Fitting a two-helix minibinder to a PadR domain

The site posed a problem of mixed chemistry: a long, mostly helical surface where leucines, isoleucines, methionines and aromatic rings lay among charged side chains and loops. A binder had to cover the oily parts without stranding polar groups. The target was a PadR N-terminal domain-containing transcription regulator from Mycoplasmatota, and the binder had 64 residues in two helices. Every structure and binding effect described here was predicted by computation, not measured.

Target sequence: MCYNPFGGDLMHGIIKAMLIKTLLEEHKVIGYRFKLMLKKNNIEASNGAIFYNLKKFEEQGYVKGTIEGKTKVYVLTDLGKKEFSKNLLLIPKNIEITMQELGSQMPFIDWYNHHDVIKFSQTIEKLNILLKKHVEDIK

Starting binder: SVILETSIKIAEHMLEAISNAFKEVDRIGKDKSLSEKEKAEKIKDVYTKLFYTLKFNFRLLQML

Each step was made on the best design so far and compared with it. Substituted residues are always the binder's, and the residues they touch are the target's.

The first step changed Ser7 to Glu and Leu54 to Ala. Ser7 had grazed Leu89 and Ile138, while Leu54 had rested on Met99 and Leu127. The predicted consequence was preserved binding, and the starting design stayed. Glu7 only brushed the target, and Ala54 kept Met99 but lost Leu127, suggesting that this contact was dispensable.

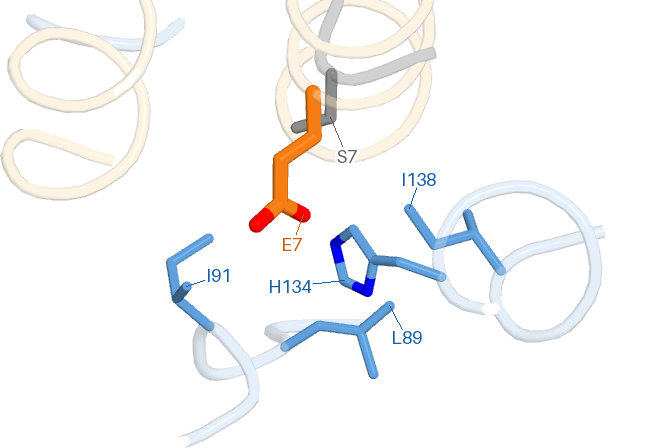
Ser7 to Glu near the target's Leu89, Ile91, His134 and Ile138, with the old side chain gray, the new one orange and target residues blue. Here and below, any dashes link polar atoms that lie close in one sampled model; a bond that most other predictions lack is treated as absent in the text.

Next came Leu4 to Met, Leu15 to Ile, Phe51 to Tyr and Phe58 to Leu. Leu4 had touched Leu89 and Ile138; Leu15, Asn128, Leu131 and Lys132; Phe51, Leu102, Gly103 and Met106; and Phe58, Ile91, Ile95, Glu96 and Met99. The variant's modelled grip was no tighter or looser than before, and it was set aside. Tyr51 added Met99, while Met4 lost Leu89, Ile15 lost Asn128 and Leu58 kept only Met99. These largely nonpolar patches seemed tolerant of different shapes.

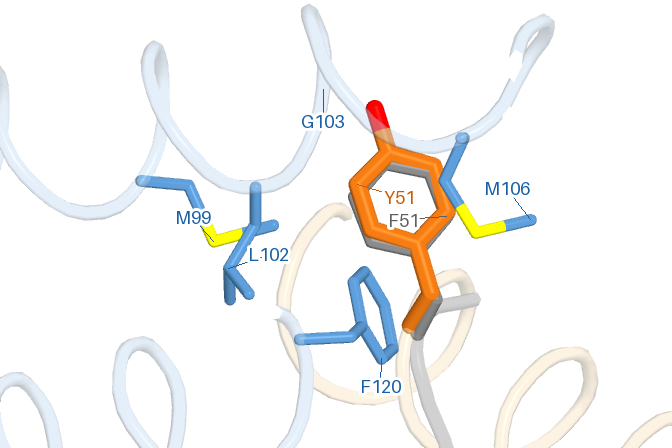
Phe51 to Tyr beside the target's Met99, Leu102, Gly103 and Met106.

Lys44 to Pro was paired with Lys55 to Glu. Lys44 had lain against Trp111, and Lys55 had skimmed Met99. Of the two designs, the better predicted binder was the existing one. Pro44 met Tyr112 instead, Glu55 reached Met106, and the whole binder shifted, pulling its Leu4 off Leu89 and Ile138. Proline lacks the amide hydrogen that a helix needs, so it may have distorted the second helix.

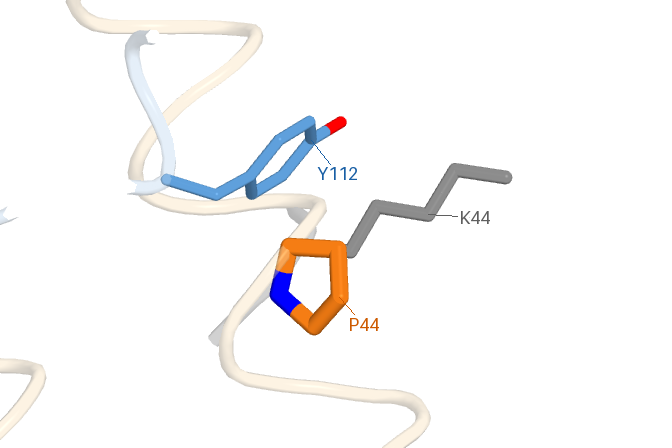
Lys44 to Pro near the target's Tyr112, with the old binder laid onto the new pose.

The following step made Ser7 to Lys, Lys9 to Glu and Ala11 to Tyr. Ser7 had made little contact, Lys9 had lain on Leu10, and Ala11 had scarcely reached Leu131 and Val135. The trio appeared to improve predicted binding and was carried forward. Lys7 hydrogen-bonded to the backbone of Leu88 and Leu89, Glu9 formed a salt bridge with Lys16, and Tyr11 packed on Leu131, His134, Val135 and Ile138, also hydrogen-bonding to His134. The binder shifted, bringing its Val2 and Ile3 onto Phe84. Filling space and pairing polar groups probably both helped, though their shares could not be separated.

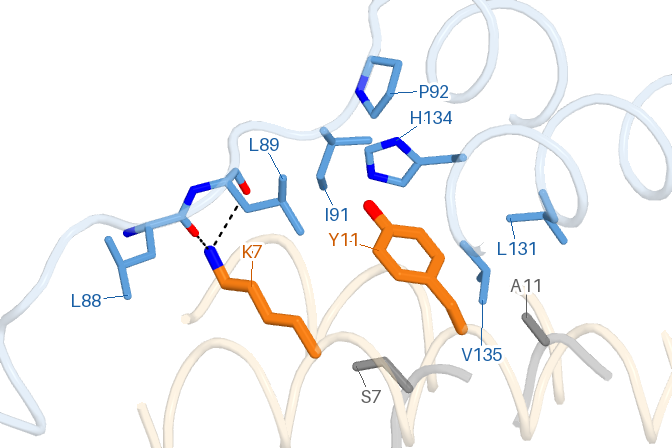
Ala11 to Tyr and Ser7 to Lys among the target's Leu88, Leu89, Leu131, His134 and Val135.

Then came Lys44 to Met, Phe51 to Trp and Phe58 to Tyr. These sat, respectively, on Trp111; on Leu102, Gly103 and Met106; and on Ile91, Glu96 and Met99. Predicted affinity probably stayed level with the best design so far, which was retained. All kept their partners, and Trp51 added Met99. The patch apparently accepted a larger ring without rewarding it.

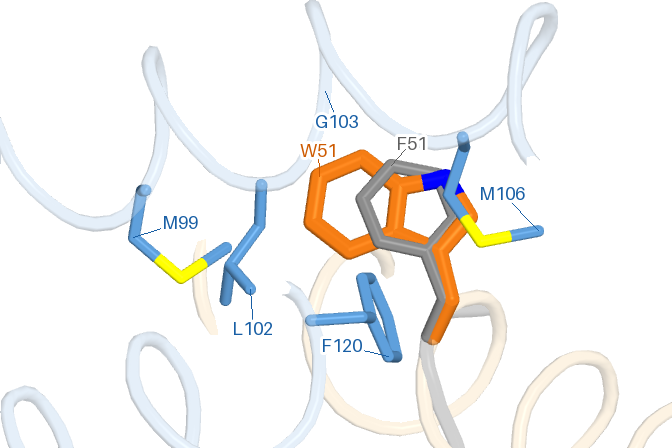
Phe51 to Trp against the target's Met99, Leu102, Gly103 and Met106.

Leu4 to Ile and Ala40 to Ser followed. Leu4 now only grazed Leu88 and Leu89, and Ala40 rested on Tyr112. With this pair, the binder appeared in the model to bind more tightly, and both were kept. Ile4 settled onto Leu88 and Leu89, while Ser40 held Tyr112 and hydrogen-bonded to the backbone of Trp111. Either the closer nonpolar fit or the hydroxyl could have been responsible.

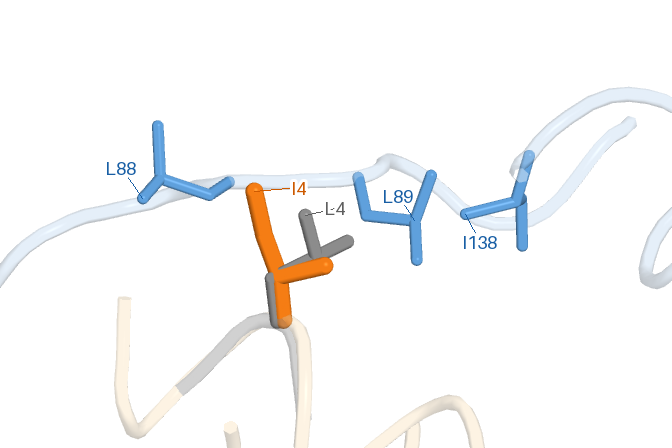
Leu4 to Ile beside the target's Leu88, Leu89 and Ile138.

Another step combined Thr6 to Val, Glu9 to Leu and Tyr47 to Ile. Thr6 had touched Gly13, Lys16 and Ala17; Glu9 had bonded to Lys16 and the Gly13 backbone; and Tyr47 had spanned Trp111, Val117, Phe120, Ser121 and Ile124. The computed consequence was weakened binding, and the set was dropped. Val6 traded Lys16 for Ile14, Leu9 touched only Leu10, and Ile47 kept just Trp111 and Phe120. Losing the charge pair and the ring's broad coverage plausibly both hurt.

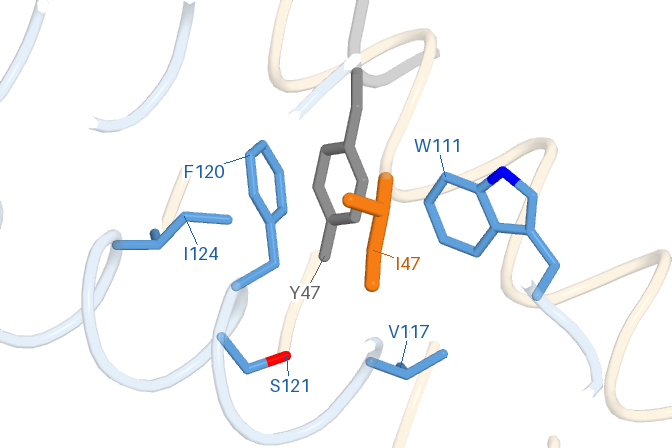
Tyr47 to Ile amid the target's Trp111, Val117, Phe120, Ser121 and Ile124.

Ile18 to Met came with Gln62 to Leu. Ile18 had packed on Ile124, Leu127 and Asn128, and Gln62 on Ile91. The variant's predicted grip was about as tight as before, so neither was adopted. Met18 extended to Leu131 and Leu62 stayed on Ile91, but the binder's Leu54 lost Leu127. Nonpolar contact was perhaps merely redistributed.

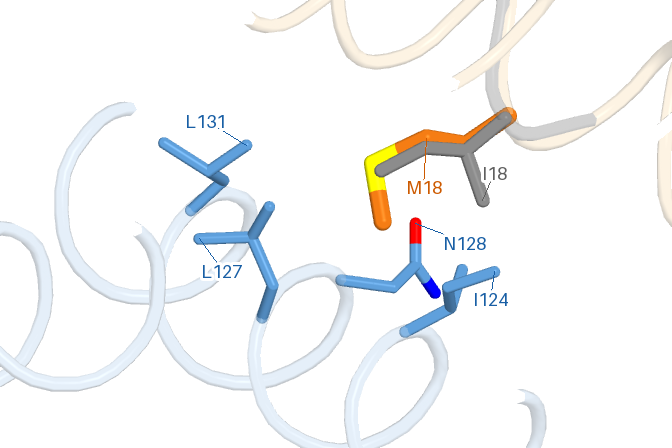
Ile18 to Met near the target's Ile124, Leu127, Asn128 and Leu131.

The next step made His13 to Glu, Ala17 to Phe, Asn57 to Leu and Phe58 to Tyr. His13 and Asn57 had brushed Ile14, Ala17 had lacked a steady partner, and Phe58 had covered Ile91, Glu96 and Met99. Of the two designs, the better predicted binder was the variant, which became the best design so far. Glu13 packed on Leu10 and Met11 and hydrogen-bonded to the backbone of His12, Gly13 and Ile14. These lie near the start of a target helix, where free amide groups would suit a carboxylate. Phe17 covered Pro5 and Phe6, and Leu57 packed on Ile14. Tyr58 kept the same partners and had been in an earlier neutral step, so the gain likely came from among the others.

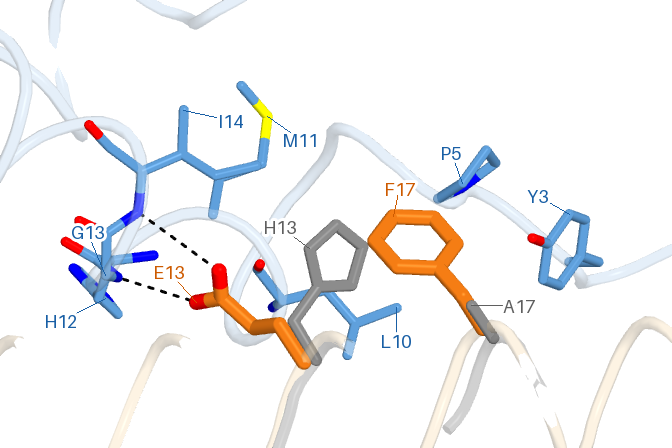
His13 to Glu and Ala17 to Phe by the target's Pro5, Leu10, Met11, His12, Gly13 and Ile14.

Glu13 to Ile, Phe17 to Leu, Tyr58 to Arg and Leu60 to Val were then tried together. The first three had the contacts just described, and Leu60 lay on Ile14, Ala17 and Met18. The set appeared to impair predicted binding severely and was discarded. Ile13 packed on Phe6, Leu10 and Ile14 but could make no side-chain hydrogen bonds, and Leu17 and Val60 hardly reached the target. Arg58 gained a salt bridge with Glu96, which seemingly could not repay those losses.

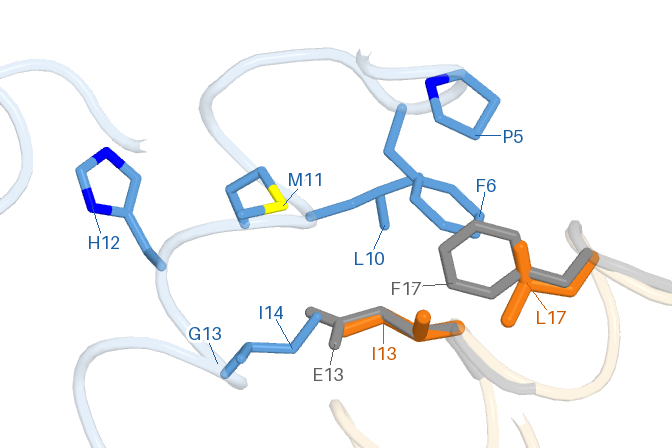
Glu13 to Ile and Phe17 to Leu beside the target's Pro5, Phe6 and Leu10 through Ile14.

Lys7 to Arg was paired with Lys37 to Leu. Lys7 had bonded to the backbone of Leu88 and Leu89, and Lys37 had lain on Tyr112. Computed affinity probably sank below the best design so far, which stood. Leu37 still touched Tyr112, while Arg7 packed on Leu89 without the hydrogen bonds. Arginine's broad, flat tip may have fitted this loop less well than lysine's compact one.

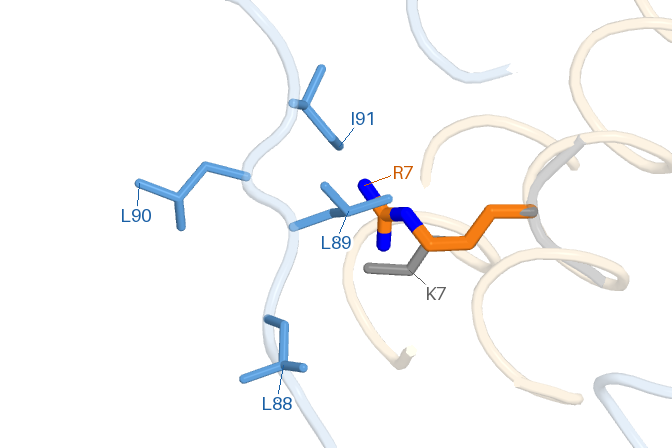
Lys7 to Arg along the target's Leu88, Leu89, Leu90 and Ile91.

Next were Ile3 to Pro, Glu16 to Phe, Lys44 to Arg and Leu64 to Met. Ile3 had touched Ile20 and Phe84; Glu16, Leu10; Lys44, Trp111; and Leu64, Ala17 and Ile20. With these, the binder appeared in the model to bind less tightly, and none was kept. Phe16 and Arg44 retained their partners, but Pro3 and Met64 both left Ile20, and the binder's Lys7 lost its bond to Leu88. Looser packing at the binder's two ends was a possible cause.

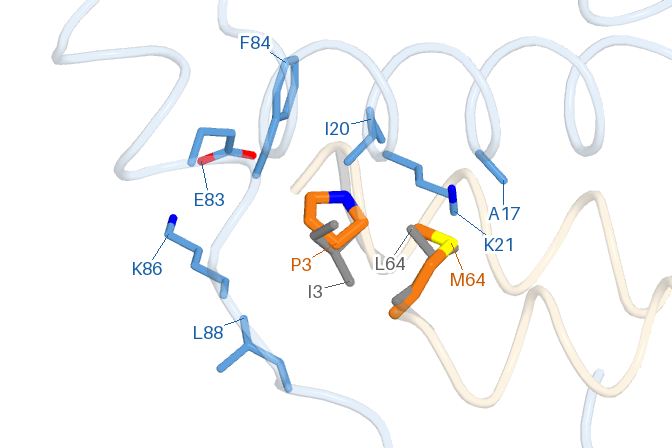
Ile3 to Pro and Leu64 to Met around the target's Ala17, Ile20, Glu83 and Phe84.

Ile3 to Thr, Glu13 to Gln and Leu15 to Met followed. Ile3 had sat on Ile20 and Phe84, Glu13 had bonded to the backbone from His12 to Ile14, and Leu15 had touched Asn128, Leu131 and Lys132. The predicted consequence was greatly weakened binding, and the variant was dropped. Thr3 only skimmed the target, Met15 traded Asn128 for Val135, and Gln13 bonded to the Leu10 backbone instead. Since glutamine nearly matches glutamate in size, the carboxylate itself seemed important, although lost packing at position 3 may have contributed.

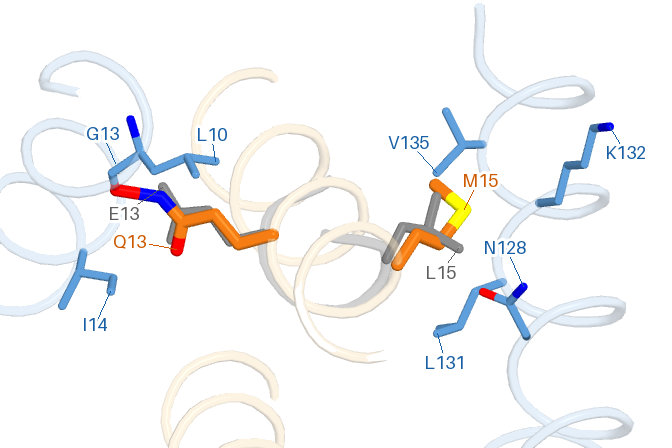
Glu13 to Gln and Leu15 to Met with the target's Leu10, Gly13, Ile14, Leu131, Lys132 and Val135.

Ser1 to Leu came with Phe22 to Tyr. Ser1 had grazed Leu88, and Phe22 had packed on Ile124 and Glu125. The variant's modelled grip was neither tighter nor looser, and it was not retained. Leu1 found no steady partner, while Tyr22 stayed on Ile124 and hydrogen-bonded to Glu125. That bond may only have replaced bonds to water.

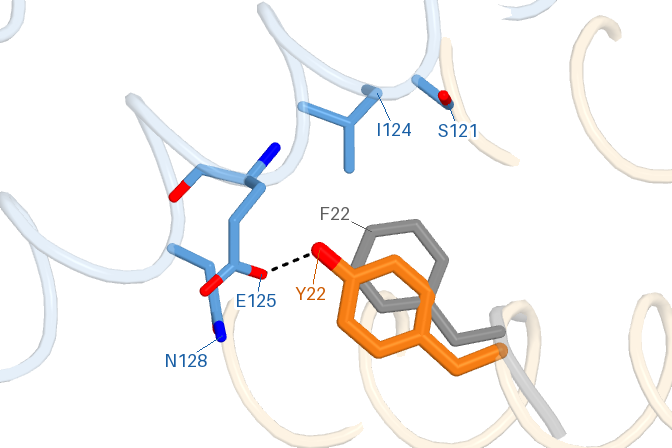
Phe22 to Tyr near the target's Ser121, Ile124, Glu125 and Asn128.

Then came Ile10 to Val, Tyr11 to Arg, Glu36 to Met and Leu50 to Phe. Ile10 had touched Gly13; Tyr11, Leu131, His134 and Val135; Glu36, faintly, His114; and Leu50, Ile124. Neither design was predicted to be the better binder, so the existing one stayed. Val10 and Phe50 kept their partners, and Met36 had none. Arg11 covered the same residues as tyrosine and hydrogen-bonded to His134 and the Leu89 backbone, suggesting that a long side chain with a polar tip could replace the ring.

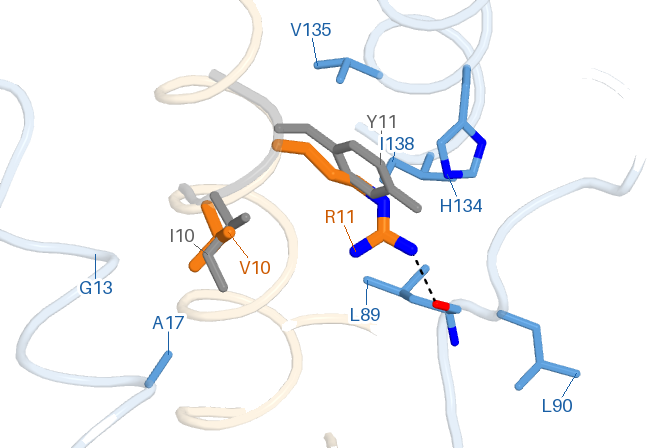
Tyr11 to Arg and Ile10 to Val with the target's Gly13, Leu89, His134 and Val135.

Ile18 to Ser was paired with Ser40 to Val. Ile18 had lain on Ile124, Leu127 and Asn128, and Ser40 had touched Tyr112 and bonded to the Trp111 backbone. The pair appeared to have no effect on predicted binding and was set aside. Ser18 gave up its packing for a hydrogen bond to Asn128, while Val40 gave up its bond and packed on Trp111 and Tyr112. Both positions seemed to accept either chemistry, unless the effects cancelled.

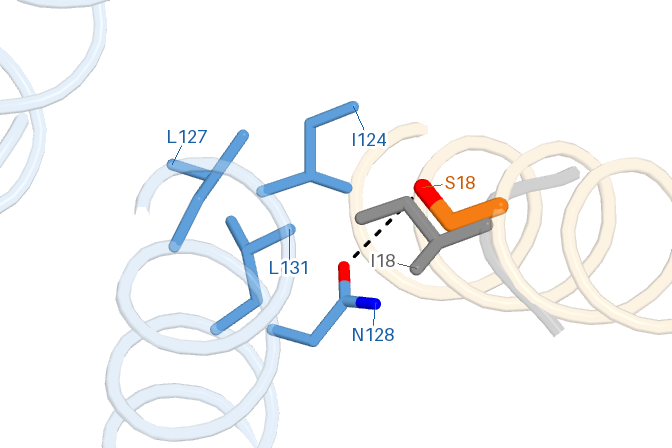
Ile18 to Ser facing the target's Ile124, Leu127, Asn128 and Leu131.

Ser40 to Phe and Met63 to Glu came next. Ser40 had the same contacts, and Met63 rested on Lys21. Predicted affinity probably stayed level with the best design so far, which remained. Phe40 spread over Trp111, Tyr112 and His114, and Glu63 touched Lys21 without forming a salt bridge. Again, packing seemed able to stand in for the serine's hydrogen bond.

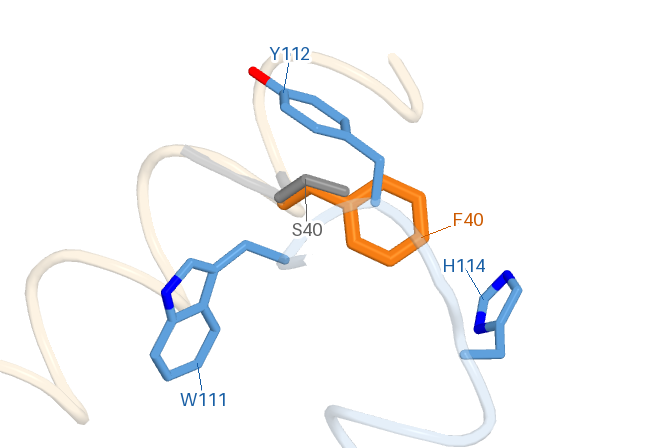
Ser40 to Phe against the target's Trp111, Tyr112 and His114.

Another step made Glu9 to Tyr, Glu13 to Thr, Ile43 to Met and Leu60 to Val. Glu9 had paired with Lys16, Glu13 had held the backbone from His12 to Ile14, Ile43 had brushed Trp111 and Val117, and Leu60 had covered Ile14, Ala17 and Met18. With these, the binder appeared in the model to bind less tightly, and they were dropped. Tyr9 lay on Asp9 and Leu10, Thr13 on Phe6 and Leu10, and Val60 on Ile14 alone, while Met43 stayed marginal. Packing apparently did not make up for the glutamates' polar bonds.

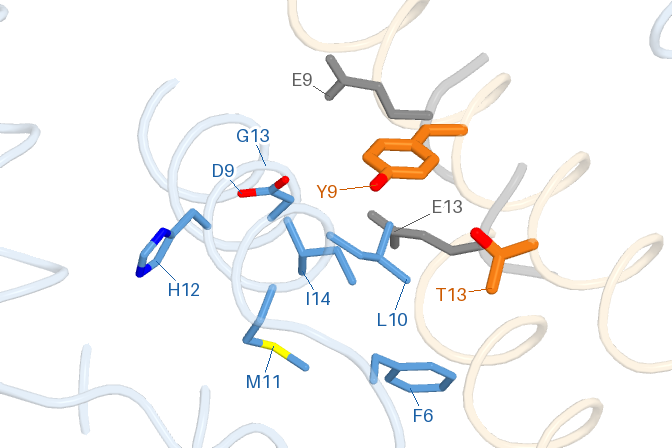
Glu13 to Thr and Glu9 to Tyr beside the target's Phe6 and Asp9 through Ile14.

Glu9 to Asp was combined with Lys44 to Arg and Leu61 to Phe. Glu9 had packed on and paired with Lys16, Lys44 had lain on Trp111, and Leu61 on Ile91. The computed consequence was weakened binding, and the best design so far stood. Asp9 kept the salt bridge but packed on Gly13 instead, and the other two kept their partners. The contacts did not clearly explain the loss, though aspartate is shorter than glutamate and less favorable in a helix.

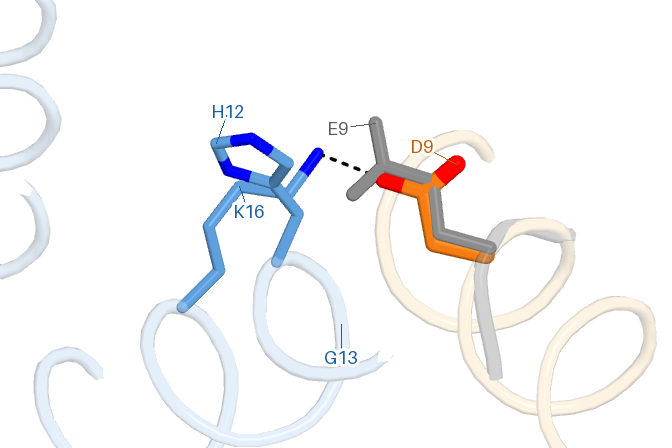
Glu9 to Asp near the target's His12, Gly13 and Lys16.

The best design overall carried Ile4, Lys7, Glu9, Tyr11, Glu13, Phe17, Ser40, Leu57 and Tyr58. It was predicted to bind far better than the starting design, with a confidently modelled interface.

Final binder: SVIIETKIEIYEEMLEFISNAFKEVDRIGKDKSLSEKEKSEKIKDVYTKLFYTLKFLYRLLQML

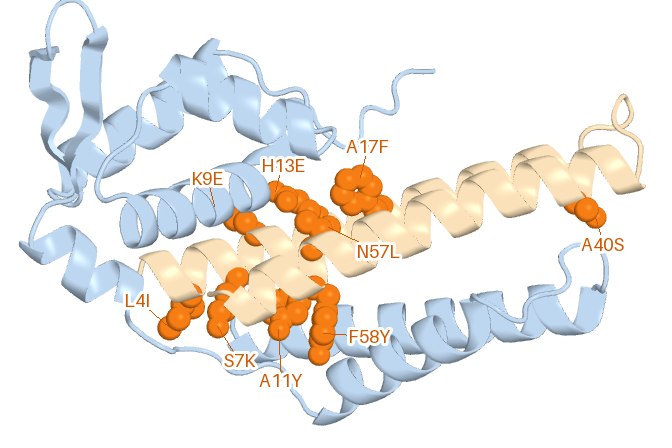
The final complex, with the target pale blue, the binder pale orange and side chains that differ from the start as orange spheres.

The predictions favored polar anchors on the binder's first helix: Glu13 for the target's backbone at His12 to Ile14, Glu9 for its Lys16, and Lys7 for its backbone at Leu88 and Leu89. Around these they favored nonpolar bulk, with binder Ile3 on target Ile20 and Phe84, Ile4 on Leu88 and Leu89, and Phe17 on Pro5 and Phe6. Position 11 suited a long, polar-tipped side chain reaching His134. On the second helix, they favored Tyr47 across the target's Trp111 to Ile124 patch, and Leu57 and Leu60 on its Ile14. Binder positions 18, 40 and 51 tolerated varied side chains.

The predictions disfavored replacing either glutamate, even with a close relative, shrinking the side chains at 3, 17, 47 or 60, and introducing arginine at 7 or 44 or proline within a helix. Because substitutions always came in groups, each preference remained an inference.